Student: Which surface of the target does the binder cover?

Tutor: The target is an anti-anti-sigma factor from Nonomuraea. The minibinder lies across neighboring loops and helices, a patch mixing hydrophobic and charged side chains. All structures and binding changes here are computed, not measured.

Student: Here are the starting sequences.

Target: MNTTPAPAPVIAAAVEPPEIAPSPITAADRLLRITPLADRAGLRIEGELDCSTLPTLRRALASMTGGAAAGRYCVDLSGLAFIDTGCLRVLVSAAAAVHEGGGDQVLTLRSAIPQVRRLLELTGWHRTPGLHLQASARPG

Binder: MSEEDRKIILEIIKRALKDRLSPEKVEEAVKKMNDEEVIDYLMLSMEYIESAEDYRAAKKLIKKYMN

Predicted complex (target, then binder):
């Protein structure tokens, strides 16, 4: 059996190069922003989650759950433009970890875009204990 | 989906899953899939892609066909 390398995806994929005050075409393609929600424990995610941005996602989730225990966390995905399965696994694992920390604790994914919902169904991860899906506040 | 893109996707998946499924089983599965299902399979395979070139191509193809 060959080794099962755990190669991190070797894509040192392009980090946003915000070199110059943005003359904007290229910078907009690469933005990832993760910001705390104003009204509850949670995060808003805008842009793309891929192997190059996965470390940022991990740090944000650890910060969210490592502070004061809120019991209910929300991750707003309404600004998400792309996600790969590795990043989705990290979100799902955060929900499972939150749930194991207390039976009432949940992580809600708000405004899951069709890609996220499809991936959750394909993997069966929508059934993860502690993971809750909530539609956006506005239909359509 | 173009035949060229579908062939590229198939080869990426075969390489990504080389330690999990034989190439023949991957081909058999993809042959029965419509375009949406092929993209689904590519998305599920992304965690196993070891090549930077394959990852970049996979992401581009997913973005092209997922709207």
């Amino acid at each position: 059996m060959n080794t099962t390398p755990a190669p991190a995806p070797v894509i040192a994929a392009a980090v946003e190069p915000p070199e110059i005050a943005p003359s904007p075409i290229t910078a907009a393609d690469r933005l990832l922003r993760i910001t705390p929600l104003a009204d509850r424990a949670g995060l808003r995610i805008e842009g793309e989650l891929d192997c190059s941005t996965l470390p940022t996602l991990r740090r944000a989730l650890a910060s969210m759950t490592g502070g004061a225990a809120a019991g209910r966390y929300c991750v707003d995905l309404s600004g998400l433009a792309f996600i790969d399965t590795g990043c989705l696994r990290v979100l799902v694992s955060a929900a499972a970890a939150v749930h194991e920390g207390g039976g009432d604790q949940v992580l809600t994914l708000r405004s899951a875009i069709p890609q996220v919902r499809r991936l959750l169904e394909l993997t069966g991860w929508h059934r993860t204990p502690g993971l809750h899906l909530q539609a956006s506040a506005r239909p359509g | 989906m173009s035949e060229e893109d579908r062939k590229i996707i198939l080869e990426i998946i075969k390489r990504a899953l080389k330690d999990r499924l034989s190439p023949e089983k991957v081909e058999e599965a993809v042959k029965k899939m419509n375009d949406e299902e092929v993209i689904d399979y590519l998305m599920l395979s992304m965690e196993y892609i070891e090549s930077a070139e394959d990852y970049r191509a996979a992401k581009k193809l997913i973005k092209k066909y997922m709207n």

The first step is Glu50Asp + Tyr55Phe in the binder. Glu50 has no steady contact, while Tyr55 rests on target Asp50 and Cys51, hydrogen-bonding to Asp84 and the Cys51 backbone. What happens?

Tutor: The modelled interface deteriorates. Phe55 touches target Asp50 and Asp84 but makes neither hydrogen bond, so the missing hydroxyl is the likely cause.

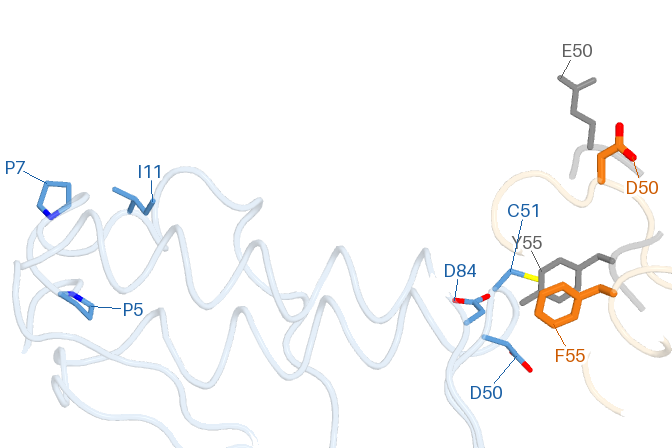
Glu50Asp + Tyr55Phe near target Asp50, Cys51 and Asp84, with old side chains gray, new ones orange and target residues blue. Here and below, any dashes link polar atoms that lie close in one sampled model; the text follows the consensus of the predictions, so the two can differ.

Student: And Asp19Thr + Leu44Val? Loop residue Asp19 has no lasting contact; Leu44 lies against target Leu122.

Tutor: Predicted binding is essentially unchanged, so we keep the starting design. Valine still reaches Leu122, suggesting that a smaller hydrophobic residue can serve.

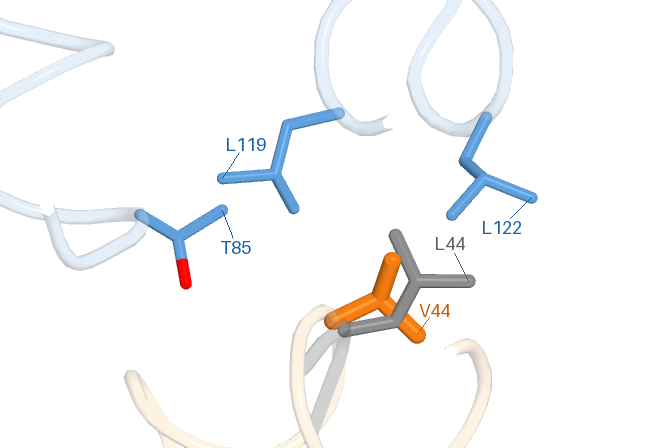
Leu44Val beside target Leu119 and Leu122.

Student: What about Ala52Asp + Tyr55Phe? Ala52 is outside the interface, and Tyr55 has its two hydrogen bonds.

Tutor: This is predicted to weaken binding. Asp52 finds no partner, and both bonds vanish again, pointing to the substitution shared with the first step.

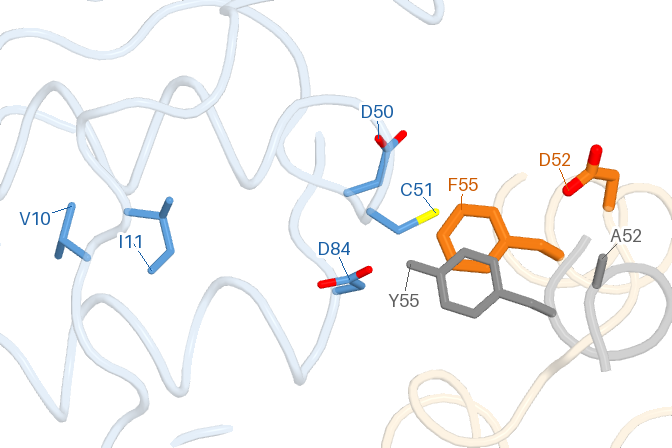
Ala52Asp + Tyr55Phe with target Asp50, Cys51 and Asp84.

Student: Lys59Phe? The lysine forms salt bridges with target Glu48 and Asp50 and leans on Phe82, close to the like-charged Arg30.

Tutor: Predicted binding is sharply reduced, and no reliable placement emerges. Pairing with the two acids probably outweighs any repulsion from Arg30.

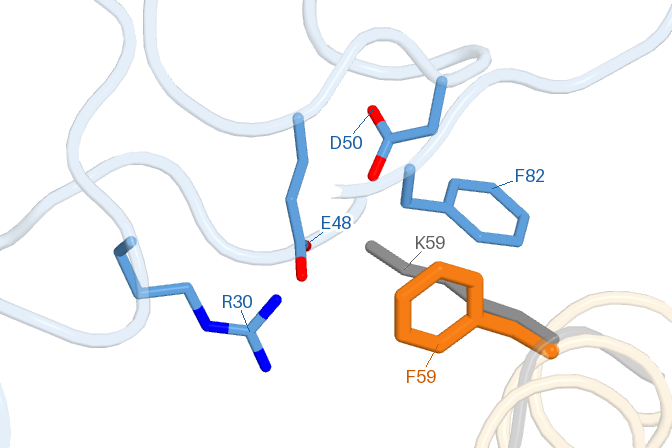
Lys59Phe among target Arg30, Glu48, Asp50 and Phe82.

Student: Met43Asn + Arg56Phe? Met43 touches target Gln115 and Leu119, and its backbone hydrogen-bonds to Thr85. Arg56 has no steady partner.

Tutor: The modelled interface improves, making this the working design. Asn43 adds hydrogen bonds to Thr85 and the backbones of Ile83 and Thr85, while Phe56 only grazes Asp50 and Cys51. The amide's network seems the likelier explanation, though the substitutions come together.

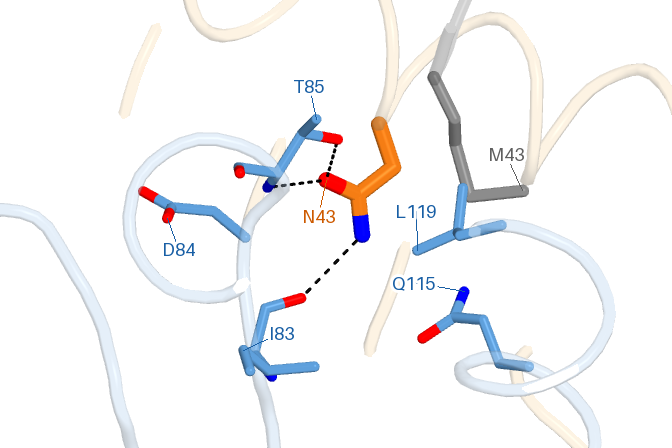
Met43Asn with target Ile83, Asp84, Thr85, Gln115 and Leu119.

Student: Asn43Tyr + Glu47Asn? Asn43 holds that network; Glu47 sits on target Thr85 and Gly86 and forms a salt bridge with Arg89.

Tutor: The pair is predicted to destabilize the complex. Tyr43 contacts Phe82, Gln115 and Leu119 and bonds to the Ile83 backbone, but loses the Thr85 bonds. Neutral Asn47 loses the salt bridge. Either loss could be responsible.

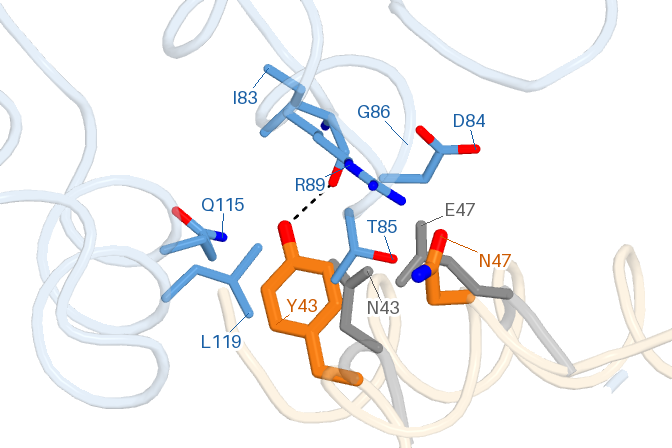
Asn43Tyr + Glu47Asn near target Ile83, Thr85 and Arg89.

Student: Tyr55Glu, replacing the ring that lies on target Asp50 and bonds to Cys51 and Asp84?

Tutor: The modelled interface deteriorates badly, leaving the binder's position uncertain. Glutamate lacks the ring and would presumably be repelled by both aspartates.

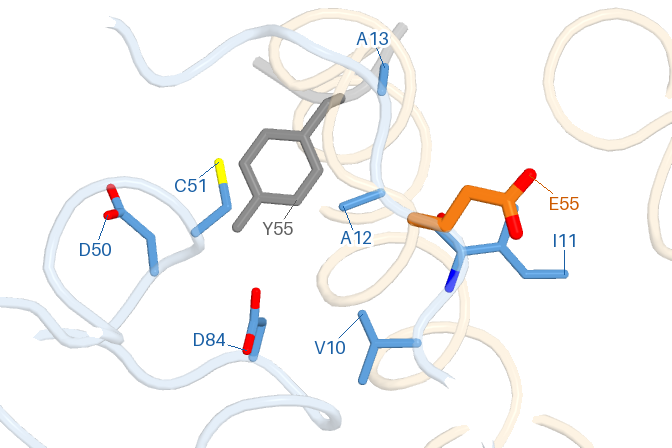
Tyr55Glu beside target Asp50, Cys51 and Asp84.

Student: Asp40Glu + Lys63Asp? Asp40 pairs with target Arg118 and touches Leu122. Lys63 pairs with Glu48 and touches Phe82.

Tutor: Binding is predicted to weaken greatly, with no dependable arrangement. An acid facing Glu48 plausibly turns attraction into repulsion, but the longer side chain at 40 may also contribute.

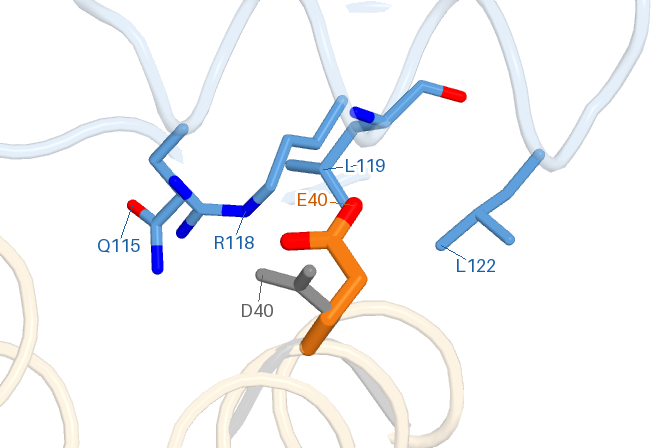
Asp40Glu near target Arg118 and Leu122.

Student: Asp19Tyr, at the loop position with no regular target contact?

Tutor: Predicted binding is improved, and Tyr19 joins the working design. It has no steady contact either, so the contacts don't explain the gain.

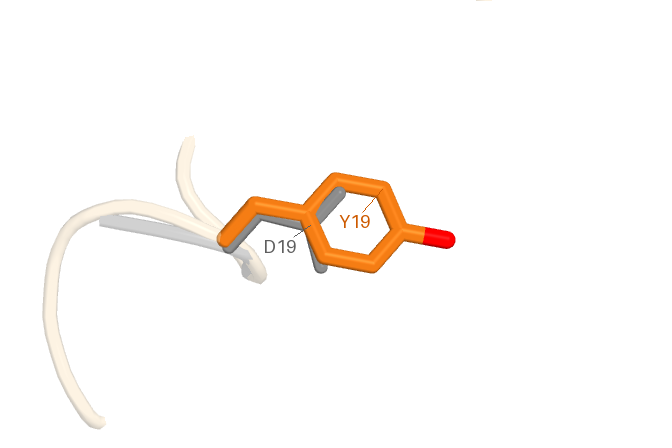
Asp19Tyr, with no target residue close enough to show.

Student: Asp40Asn + Asn43Ser? These are the partners of target Arg118 and of Ile83 and Thr85, respectively.

Tutor: This is predicted to destabilize the complex substantially. Asn40 keeps Leu122 but has no salt bridge, and Ser43 merely brushes Thr85 and Leu119. Serine is probably too short for the network, though the blame can't be divided.

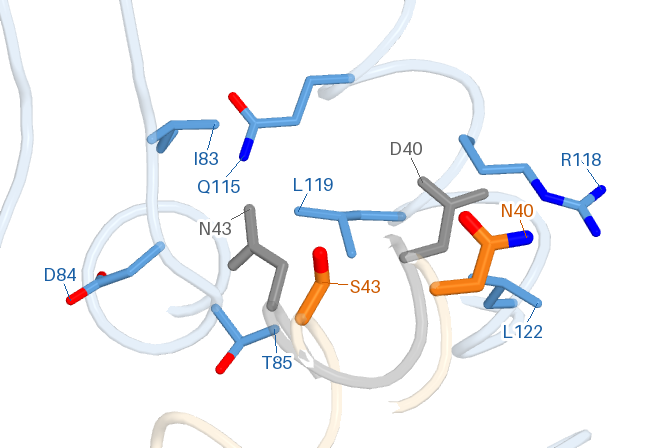
Asp40Asn + Asn43Ser with target Ile83, Thr85, Arg118 and Leu122.

Student: Asp40Gly alone, where the aspartate meets target Arg118 and Leu122?

Tutor: Predicted binding is greatly reduced. Gly40 hardly reaches Leu119 and Leu122, and the binder shifts. Losing the salt bridge and packing probably matters, and glycine may also loosen the helix.

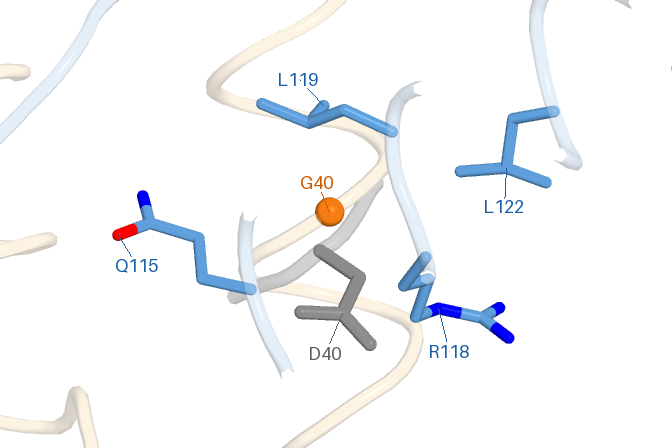
Asp40Gly beside target Arg118, Leu119 and Leu122.

Student: Ile39Val + Tyr55Leu? Ile39 skims target Gln115, and Tyr55 engages Asp50, Cys51 and Asp84.

Tutor: The modelled interface deteriorates markedly. Val39 still skims Gln115, but Leu55 holds no steady contact. Together with the phenylalanine and glutamate results, this suggests the site wants a hydroxyl at the end of a ring.

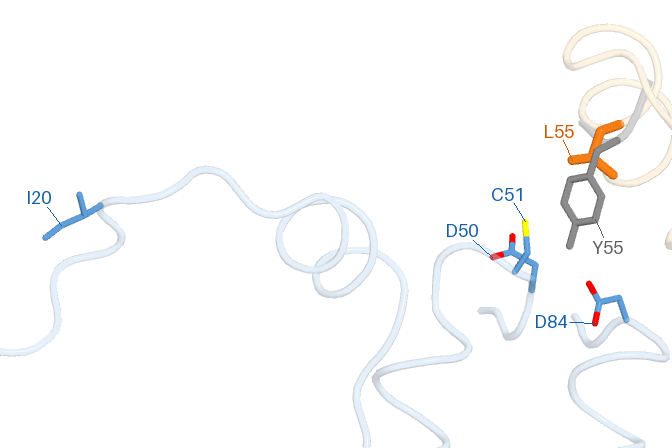
Tyr55Leu near target Asp50, Cys51 and Asp84.

Student: Asp40Gln + Tyr41Gln? Asp40 pairs with target Arg118; Tyr41 has no lasting contact.

Tutor: The substitutions are predicted to weaken binding severely. The binder settles differently, and neither glutamine engages the target steadily. The lost charge is a likely factor, though Tyr41 might support the binder's own fold.

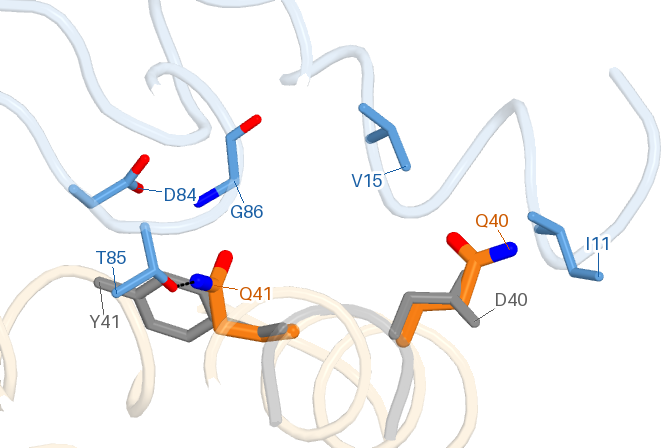
Asp40Gln + Tyr41Gln with target Asp84, Thr85 and Gly86.

Student: Leu44Pro? In the working design, this leucine touches target Leu119 and Leu122.

Tutor: Predicted binding is much reduced. Pro44 retains only Leu119, and neighboring Asn43 loses its backbone bond to Thr85. Since valine was tolerated earlier, proline probably distorts the helix.

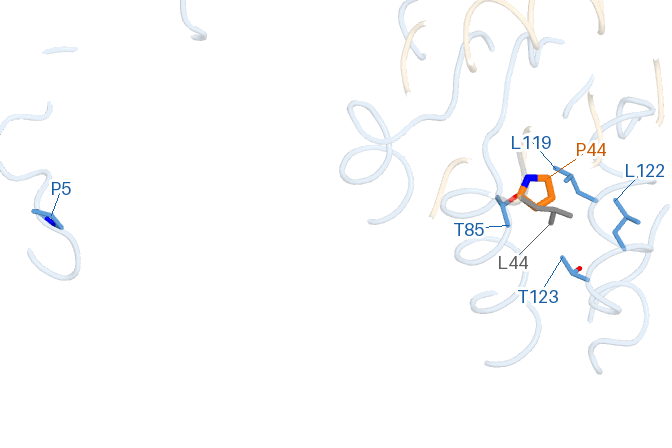
Leu44Pro near target Thr85, Leu119 and Leu122.

Student: Asp40Glu + Phe56Arg? Asp40 contacts target Arg118 and Leu122, while Phe56 grazes Asp50 and Cys51.

Tutor: The modelled interface deteriorates steeply. Arg56 has no steady contact, and Glu40 keeps the salt bridge, but binder Glu36 loses its own to Arg118 and Asn43 leaves Asp84. If position 40 is responsible, length matters as well as charge.

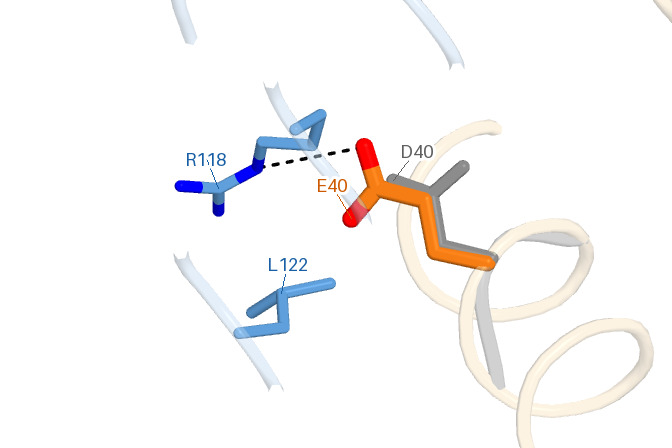
Asp40Glu beside target Arg118 and Leu122.

Student: Met46Ser + Phe56Arg? Met46 rests on target Phe82 and Asp84, and Phe56 still has its glancing contacts.

Tutor: This is predicted to strengthen binding and becomes the working design. Ser46 lightly touches Asp84 and Thr85, Arg56 has no steady partner, and Asn43 gains a hydrogen bond to Gln115. The smaller residue may let the helix settle better. Arg56 also appears in the previous step, which casts more suspicion on Glu40 there.

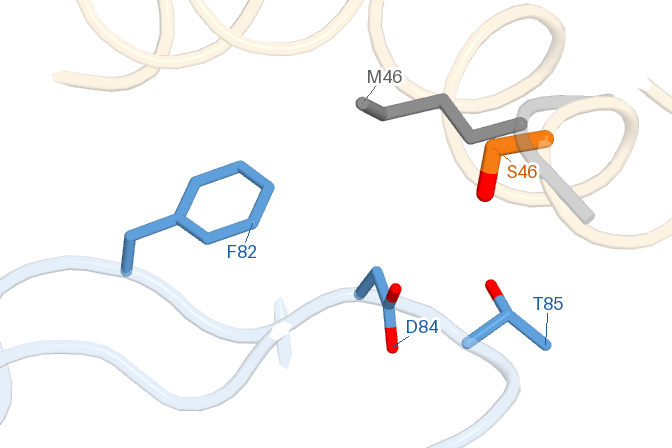
Met46Ser with target Phe82, Asp84 and Thr85.

Student: Glu47Asp + Glu50Phe? Glu47 touches target Thr85 and Gly86 and pairs with Arg89; binder Glu50 has no regular contact.

Tutor: The complex is predicted to be strongly destabilized, with no trustworthy placement. Aspartate may be too short for Arg89, or phenylalanine may disturb the binder's loop.

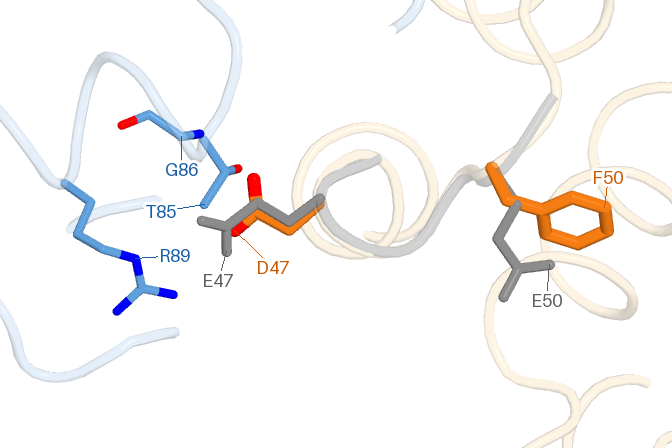
Glu47Asp + Glu50Phe near target Thr85, Gly86 and Arg89.

Student: Which design is best overall?

Tutor: The one carrying Asp19Tyr + Met43Asn + Met46Ser, with Arg56 restored. Its interface is confidently modelled, and predicted binding is far better than at the start.

Final binder: MSEEDRKIILEIIKRALKYRLSPEKVEEAVKKMNDEEVIDYLNLSSEYIESAEDYRAAKKLIKKYMN

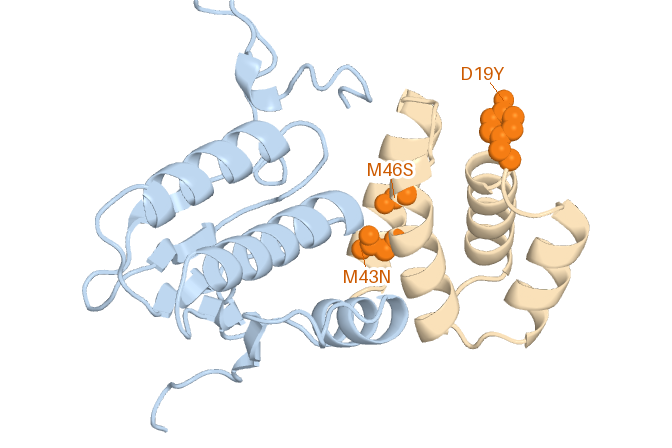
The final complex, with the target pale blue, the binder pale orange and side chains that differ from the start as orange spheres.

Student: So what does this target want from a binder?

Tutor: The predictions favor acids facing its arginines: Asp40 and Glu36 at Arg118, and Glu47 at Arg89. Binder Lys59 and Lys63 complement target Glu48, with Lys59 also reaching Asp50. Asn43 supplies an amide for Ile83, Thr85 and Gln115, apparently helped by a small residue at 46, and Tyr55 offers a ring and hydroxyl to Asp50, Cys51 and Asp84.

Position 44 suits leucine or valine against target Leu122, while binder Ile62 and Met66 cover Phe82. Tyr19 is favored for unclear reasons. The predictions argue against replacing Asp40 or Tyr55 even with close relatives, shortening Glu47, removing the lysines' positive charge, or putting proline in the contact helix, though several of these warnings rest on paired substitutions.